Nanobody substitutions at a helical site on a prophage protein

An aspartate on a helix of the target, a prophage protein, meets all three binding loops of the starting nanobody. Beside it lies a mostly nonpolar helical surface bordered by a loop. All structures and binding changes come from computer prediction, not laboratory measurement.

Target sequence: MTEANLQRNNYEGLCLAPDSFANNIHDLLCAVVVLQMSDNDAIKRTGDEVLEFARCYAEAAAEKELSS

Starting binder: QVQLVETGGGLVQPGGSLKLSCAASGSDLNLNFVGWYRQAPGKQRELVATMFGNIVVVSEDSVKGRFTISRDNAKNTVYLQMNSLKPEDTAVYYCNALSRDSGGADYWGQGTQVTVSS

A model of the two together, with the target as the first chain:
Amino acid sequence: MTEANLQRNNYEGLCLAPDSFANNIHDLLCAVVVLQMSDNDAIKRTGDEVLEFARCYAEAAAEKELSS
Amino acid sequence: QVQLVETGGGLVQPGGSLKLSCAASGSDLNLNFVGWYRQAPGKQRELVATMFGNIVVVSEDSVKGRFTISRDNAKNTVYLQMNSLKPEDTAVYYCNALSRDSGGADYWGQGTQVTVSS
């Protein structure tokens, strides 16, 4: 695959195809839950940032499906 | 159970470089979320960088372009390459990992001291 094709088919290196998306979003959200349950403020904030990353990834996947 | 051990800390001059290593051992080494944090004296622990799989997800603005998180899955090791070190980077650096197979259990190392001083 060329660099350009890879960029159109991924978000920040994560594949946008539905089966890859389902696996990745599951793992990302599981990580968010664990991070946000921490007693440590820095780890909680990391969880918030991972959640925002996951939201953007899901948005990219949804937009790709609508424009195909 | 996972044990994380950080190495590579030490005393370095401003502008210098260090490479930290975090070796993981034990069972359930499917660690798909890994990261580095640091804690300076009298301050709260703060995020440095995190990876999901082989993808950098979060990196603090103050270290972007200077610090690079990476991993070698064959060695179960996470790295932090630190370049252009500044006195404000002085801290204890901690490795963190979440195990996919252990219901998301999180693990921490004991930390390694990095001191940037003339």
């Amino acid at each position: 695959m060329t660099e350009a094709n890879l960029q159109r088919n991924n978000y920040e290196g994560l594949c946008l195809a539905p089966d890859s998306f389902a696996n990745n979003i599951h793992d990302l959200l599981c990580a968010v839950v664990v991070l946000q349950m921490s007693d440590n403020d820095a780890i909680k904030r990391t969880g918030d940032e991972v959640l925002e990353f996951a939201r953007c990834y899901a948005e990219a996947a949804a937009e790709k499906e609508l424009s195909s | 159970q996972v044990q994380l051990v950080e190495t590579g800390g030490g005393l370095v001059q401003p502008g210098g470089s260090l490479k930290l290593s975090c070796a993981a051992s034990g069972s359930d080494l499917n660690l798909n979320f890994v990261g580095w944090y640091r804690q300076a004296p009298g301050k709260q622990r703060e995020l440095v960088a995190t990876m999901f799989g082989n993808i950098v997800v979060v990196s603090e603005d103050s270290v972007k372009g200077r610090f690079t998180i990476s991993r070698d899955n064959a060695k179960n090791t996470v790295y932090l390459q630190m370049n252009s070190l500044k006195p404000e980077d002085t801290a204890v650096y901690y490795c963190n990992a979440l195990s996919r197979d252990s219901g998301g259990a999180d693990y921490w190392g004991q930390g390694t001291q990095v001191t940037v001083s003339s």

Numbering is sequential along each chain, without an antibody scheme. The aspartate, target Asp27, contacts binder Asn32 in CDR1, Phe52 in CDR2 and Arg100 in CDR3. Each trial alters the best binder so far, the baseline, and only improvements carry forward.

Trial 1, p.Ile55Glu + p.Val58Ile + p.Leu98Met + p.Arg100Pro, is predicted to worsen binding. Proline gives up arginine's salt bridge to target Asp27, and methionine loses target Ala31. Glutamate keeps isoleucine's contacts but brings charge against nonpolar target Leu14. Any of these may outweigh the new contact between binder Ile58 and target Val50.

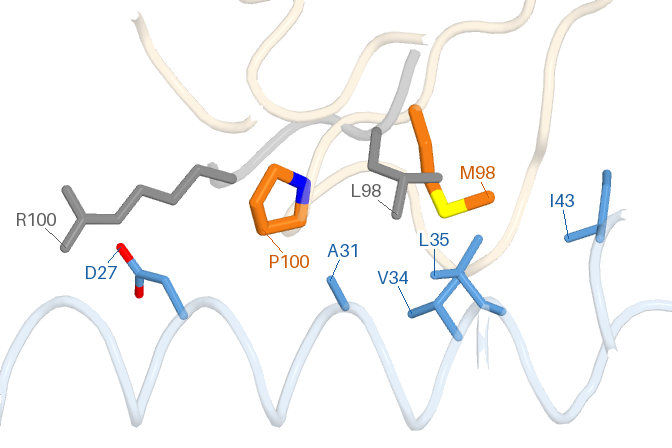
Substitutions p.Leu98Met + p.Arg100Pro are shown with old side chains gray, new ones orange and target residues, including Asp27, Ala31 and Leu35, blue. Throughout, dashed lines are the polar contacts of just the one model drawn; the description keeps to bonds found in a majority of the models.

For trial 2, p.Thr50Arg + p.Phe52Ile + p.Val57Leu + p.Leu98Arg, predicted binding is sharply down. No reliable placement emerges, so the new contacts are unknown. Plausible costs include losing the aromatic ring and putting arginine where leucine meets nonpolar target Ala31, Val34 and Leu35.

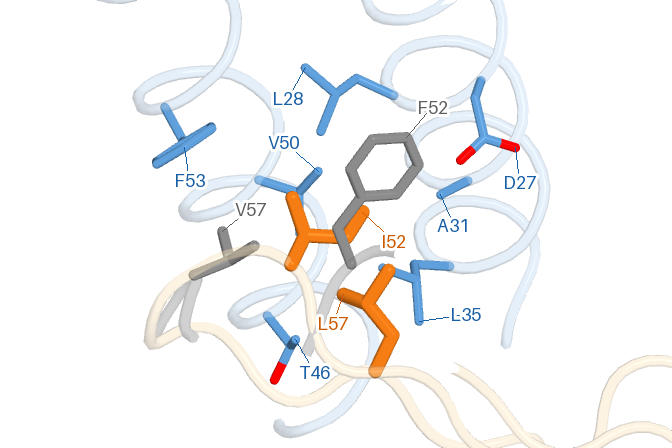
Substitutions p.Phe52Ile + p.Val57Leu appear with target Asp27, Leu28 and Phe53.

After p.Asn32Arg + p.Val58Ile in trial 3, the binder is expected to hold about as tightly as the baseline. Arginine drops the hydrogen bond to target Asp27 and isoleucine leaves target Glu49, suggesting that neither contact is essential.

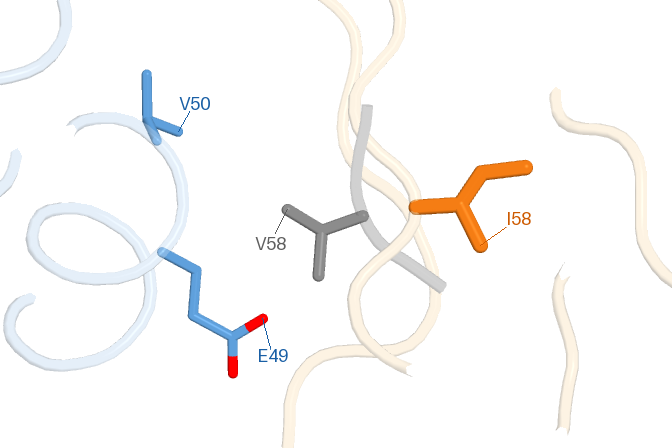
Substitution p.Val58Ile appears with target Glu49 and Val50.

With p.Phe52Tyr + p.Ile55Leu in trial 4, the modelled complex seems just as tightly bound. Tyrosine preserves the ring's packing and adds hydrogen bonds to target Asn24 and Asp27, perhaps merely replacing bonds to water. Leucine trades target Gly13 for Glu12 and Phe53.

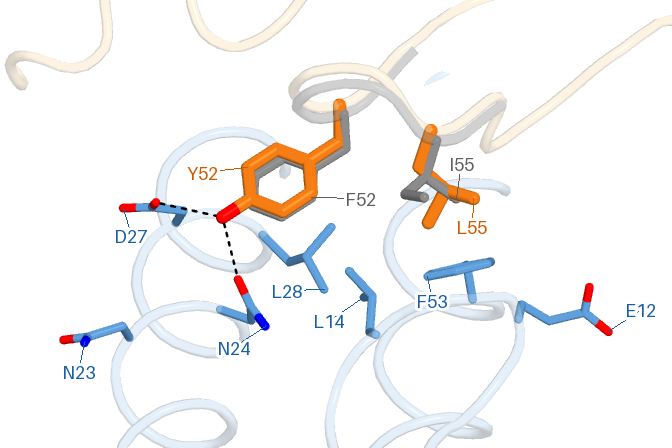
Substitutions p.Phe52Tyr + p.Ile55Leu appear with target Leu14, Asn24, Asp27 and Phe53.

In trial 5, p.Thr50His + p.Ile55Met + p.Val58Leu + p.Leu98Phe, predicted binding deteriorates. The binder's position is too uncertain for contacts to explain why. Rings replacing smaller side chains near target Thr46 and Ala31 may crowd the helices.

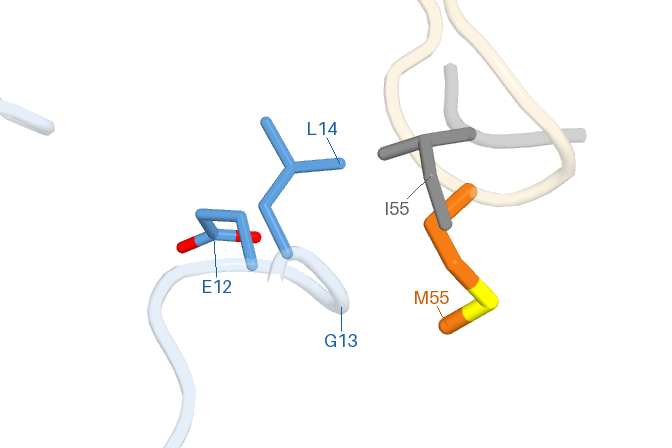
Substitution p.Ile55Met appears with target Glu12, Gly13 and Leu14.

For trial 6, p.Gly53Lys + p.Arg100Thr, computed binding is up. Lysine hydrogen-bonds to target Asn24, where glycine has no lasting contact. Threonine stays against target Asp27 without arginine's salt bridge, so that ion pair appears dispensable. Their contributions cannot be separated, and both enter the baseline.

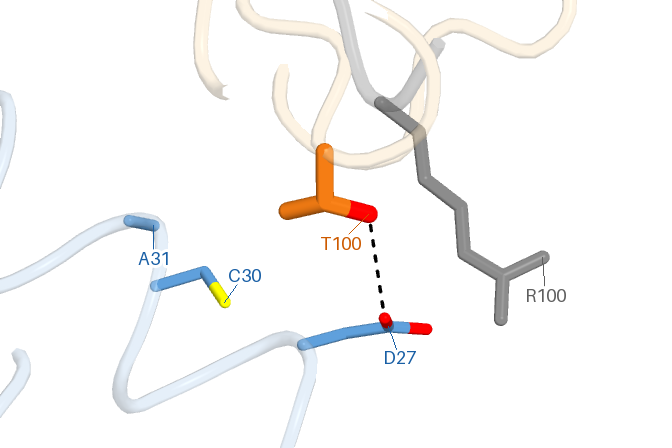
Substitution p.Arg100Thr appears with target Asp27, Cys30 and Ala31.

After p.Phe33Lys + p.Thr50Ile + p.Phe52Tyr + p.Ile55Met in trial 7, the predicted hold is far looser than the baseline's. The complex has no dependable arrangement. Since trial 4 tolerates tyrosine, a likelier cause is charged lysine replacing a ring that lies against target Leu28, Ala31 and Val50.

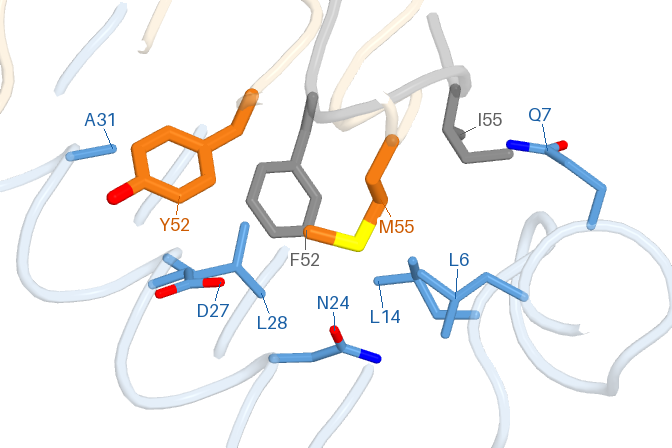
Substitutions p.Phe52Tyr + p.Ile55Met appear with target Leu14, Asn24, Asp27 and Leu28.

With p.Phe33Leu + p.Val57Ile + p.Val58Gly + p.Thr100Leu in trial 8, the modelled complex seems as tightly bound as before. Binder Leu33 keeps target Val50 but exchanges Leu28 and Ala31 for Leu35. Glycine loses target Glu49, while binder Leu100 adds target Cys30, so gains and losses may cancel.

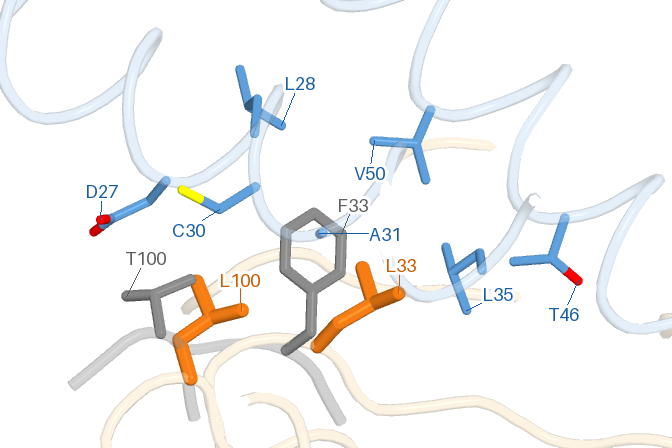
Substitutions p.Phe33Leu + p.Thr100Leu appear with target Asp27, Cys30, Leu35 and Val50.

In trial 9, p.Phe52Leu + p.Val57Trp + p.Thr100His + p.Asp106Met, predicted binding holds steady. Leucine loses target Leu14 and Asn24, and histidine only grazes target Asp27. Added nonpolar packing may compensate, as tryptophan reaches target Leu28 and methionine covers target Val34, Leu35 and Ile43.

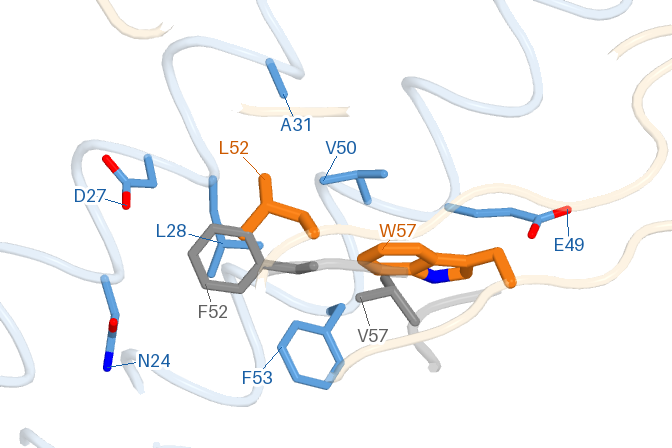
Substitutions p.Phe52Leu + p.Val57Trp appear with target Asp27, Leu28, Val50 and Phe53.

For trial 10, p.Ile55Asp + p.Val57Leu, computed binding is down. Aspartate retains only Gly13 of the target loop, and its charge probably suits neither acidic Glu12 nor nonpolar Leu14 there. Leucine, branching farther from the backbone than valine, keeps target Phe53 but loses Val50.

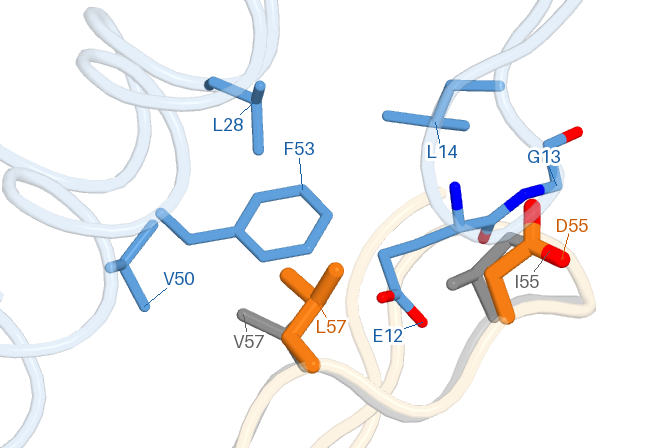
Substitutions p.Ile55Asp + p.Val57Leu appear with target Glu12, Gly13, Leu14, Val50 and Phe53.

After p.Val57Ile + p.Leu98Val in trial 11, the expected hold roughly matches the baseline's. Isoleucine preserves packing against target Val50 and Phe53. The shorter valine no longer reaches target Leu35, but binder Phe33 picks it up, possibly covering the loss.

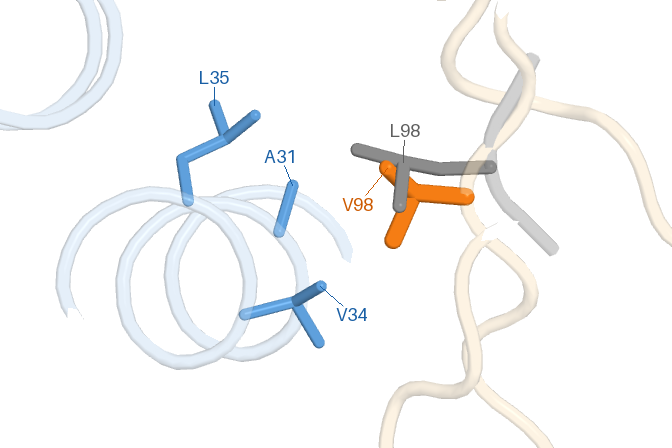
Substitution p.Leu98Val appears with target Ala31, Val34 and Leu35.

With p.Ile55Val + p.Leu98Ile in trial 12, the modelled complex seems more tightly bound. Valine keeps the target loop contacts and adds target Phe53, while isoleucine retains target Ala31, Val34 and Leu35. The chemistry hardly changes, which suggests a better fit of shape. Both substitutions carry forward.

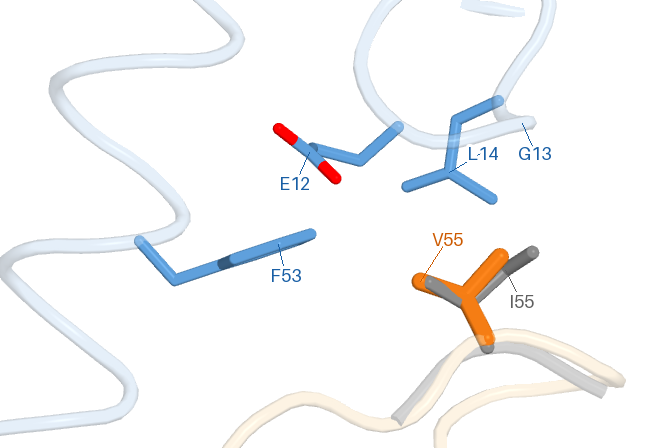
Substitution p.Ile55Val appears with target Glu12, Gly13, Leu14 and Phe53.

In trial 13, p.Phe33Leu + p.Val57Ile + p.Asp101Arg + p.Asp106Glu, predicted binding improves. Local contacts do not explain this: leucine and isoleucine keep their predecessors' partners, arginine has none that persist, and glutamate eases off target Val34. The benefit may be indirect, since binder Lys53 gains a salt bridge to target Asp27, and binder Tyr37 and Thr50 engage target Thr46. All four join the baseline.

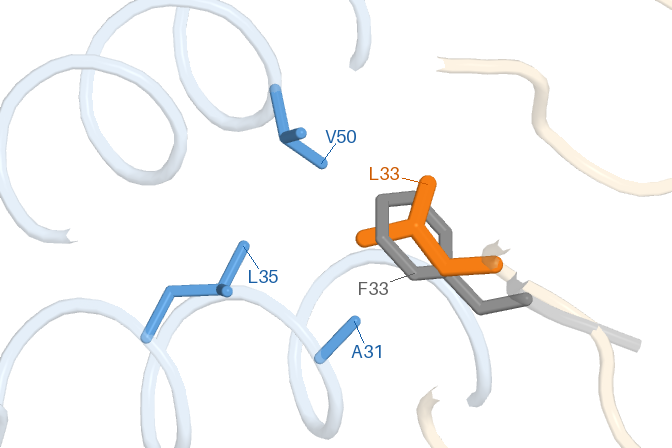
Substitution p.Phe33Leu appears with target Ala31, Leu35 and Val50.

For trial 14, p.Phe52Met + p.Val55Asn, computed binding is down. Methionine loses the ring's contacts with target Leu14, Asn24 and Asp27, and polar asparagine leaves the target loop. The binder shifts and makes new framework contacts with target Ala42 and Arg45, suggesting that the replaced pair helps set its orientation.

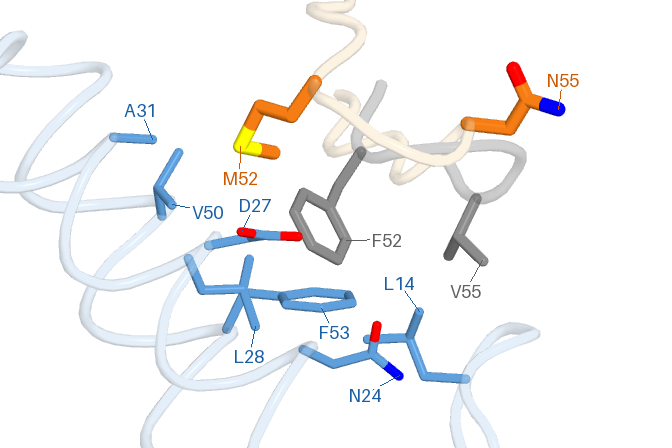
Substitutions p.Phe52Met + p.Val55Asn appear with target Leu14, Asp27, Leu28 and Val50.

After p.Val55Ile + p.Thr100Leu in trial 15, the binder is expected to hold more loosely than the baseline. Isoleucine loses target Glu12 and Phe53. Leucine gains target Ala31 but forfeits threonine's hydrogen bond to target Asp27. Extra nonpolar bulk apparently fails to repay these losses.

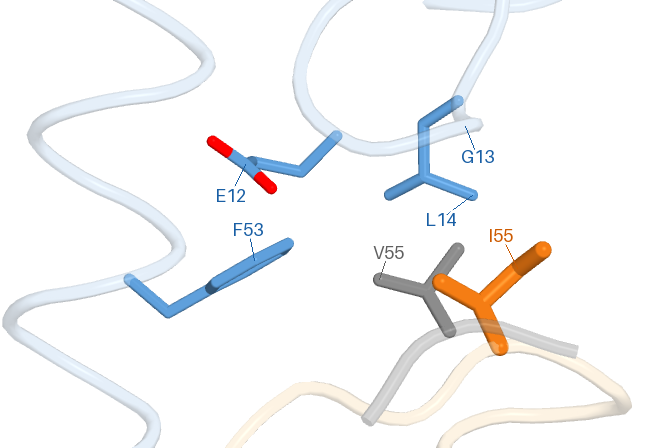
Substitution p.Val55Ile appears with target Glu12, Gly13, Leu14 and Phe53.

With p.Phe52Leu + p.Val56Asn + p.Val58Thr + p.Gly104Asp in trial 16, the modelled complex seems far more loosely bound. Leucine loses target Asn24 and Asp27, this time without trial 9's tryptophan and methionine as possible compensation. Asparagine gives up a marginal contact and threonine keeps target Glu49. Aspartate meets target Cys30 but may constrain CDR3 where glycine is flexible.

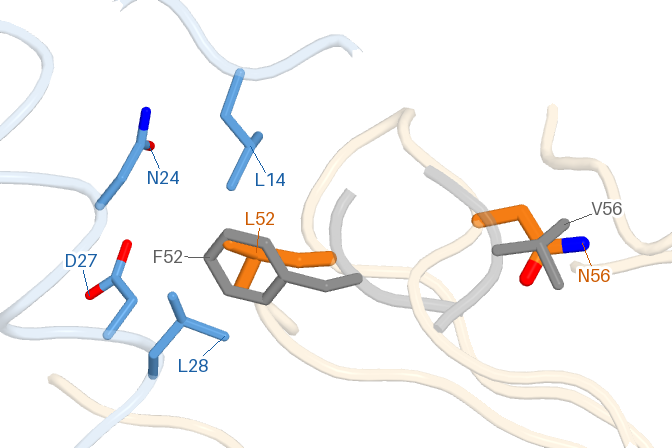
Substitutions p.Phe52Leu + p.Val56Asn appear with target Leu14, Asn24, Asp27 and Leu28.

In trial 17, p.Leu33Asn + p.Ile57Pro, predicted binding deteriorates greatly. Asparagine keeps only target Leu35, and proline loses target Val50 and Phe53. Both positions thus abandon target Val50, probably uncovering nonpolar surface, and proline may also distort the binder's backbone.

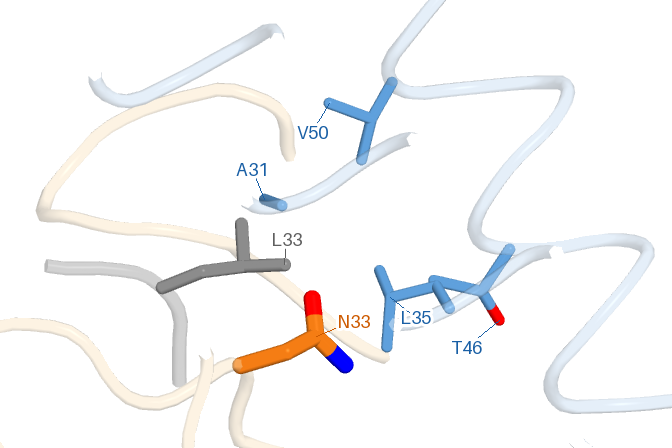
Substitution p.Leu33Asn appears with target Ala31, Leu35 and Val50.

For trial 18, p.Asp28Ile + p.Val58Gly, computed binding is flat. Binder position 28 has no stable target partner in either form, and glycine merely brushes target Glu49 where valine rests against it. Both positions appear peripheral.

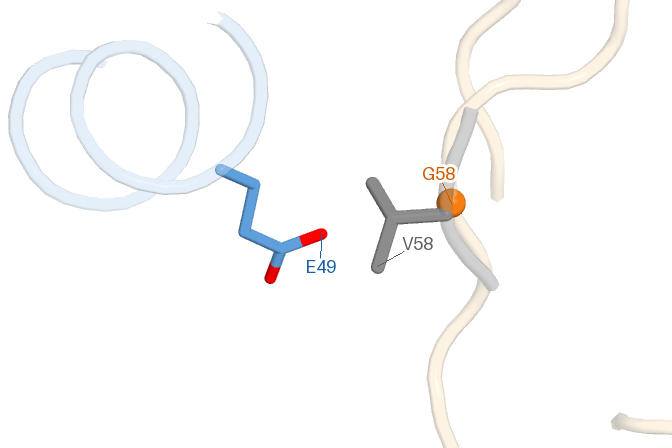
Substitution p.Val58Gly appears with target Glu49.

The best design is that of trial 13, carrying p.Phe33Leu + p.Gly53Lys + p.Ile55Val + p.Val57Ile + p.Leu98Ile + p.Arg100Thr + p.Asp101Arg + p.Asp106Glu. It is predicted to bind far better than the starting nanobody, with moderate confidence in its interface.

Final binder: QVQLVETGGGLVQPGGSLKLSCAASGSDLNLNLVGWYRQAPGKQRELVATMFKNVVIVSEDSVKGRFTISRDNAKNTVYLQMNSLKPEDTAVYYCNAISTRSGGAEYWGQGTQVTVSS

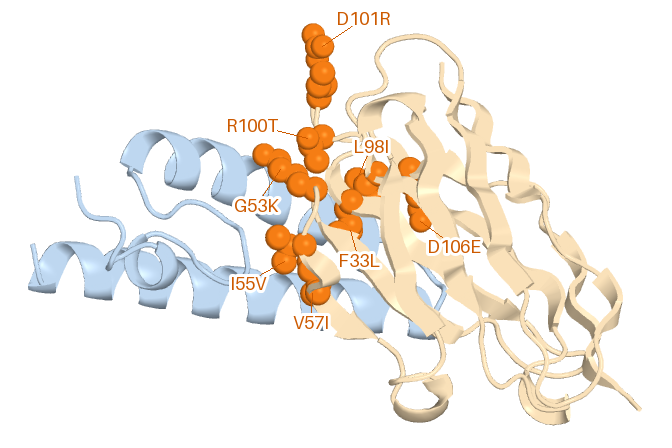
The final complex shows the target in pale blue and the binder in pale orange, with side chains that differ from the start as orange spheres.

The predictions favor a binder that covers the target's nonpolar surface with branched aliphatic side chains. Binder Leu33 and Ile98 share target Ala31 and Leu35, binder Ile57 lies against target Val50 and Phe53, and compact binder Val55 fits the loop around target Leu14. An aromatic ring is preferred at binder position 52, spanning that loop and the helix bearing target Asp27.

Polar partners are favored around this aspartate: binder Lys53 pairs with it and also reaches target Asn24, while binder Thr100 supplies a hydrogen bond. Binder framework residues Tyr37, Leu47 and Trp108 cover target Ala42, Ile43 and Thr46 but remain untested, and binder positions 28, 32 and 58 appear tolerant. Because every trial combines substitutions, the cautions are inferences: the predictions disfavor charged or polar side chains at binder positions 33 and 55, arginine or a ring at 98, enlargement at 50, proline at 57, and removal of the ring at 52 without replacement packing.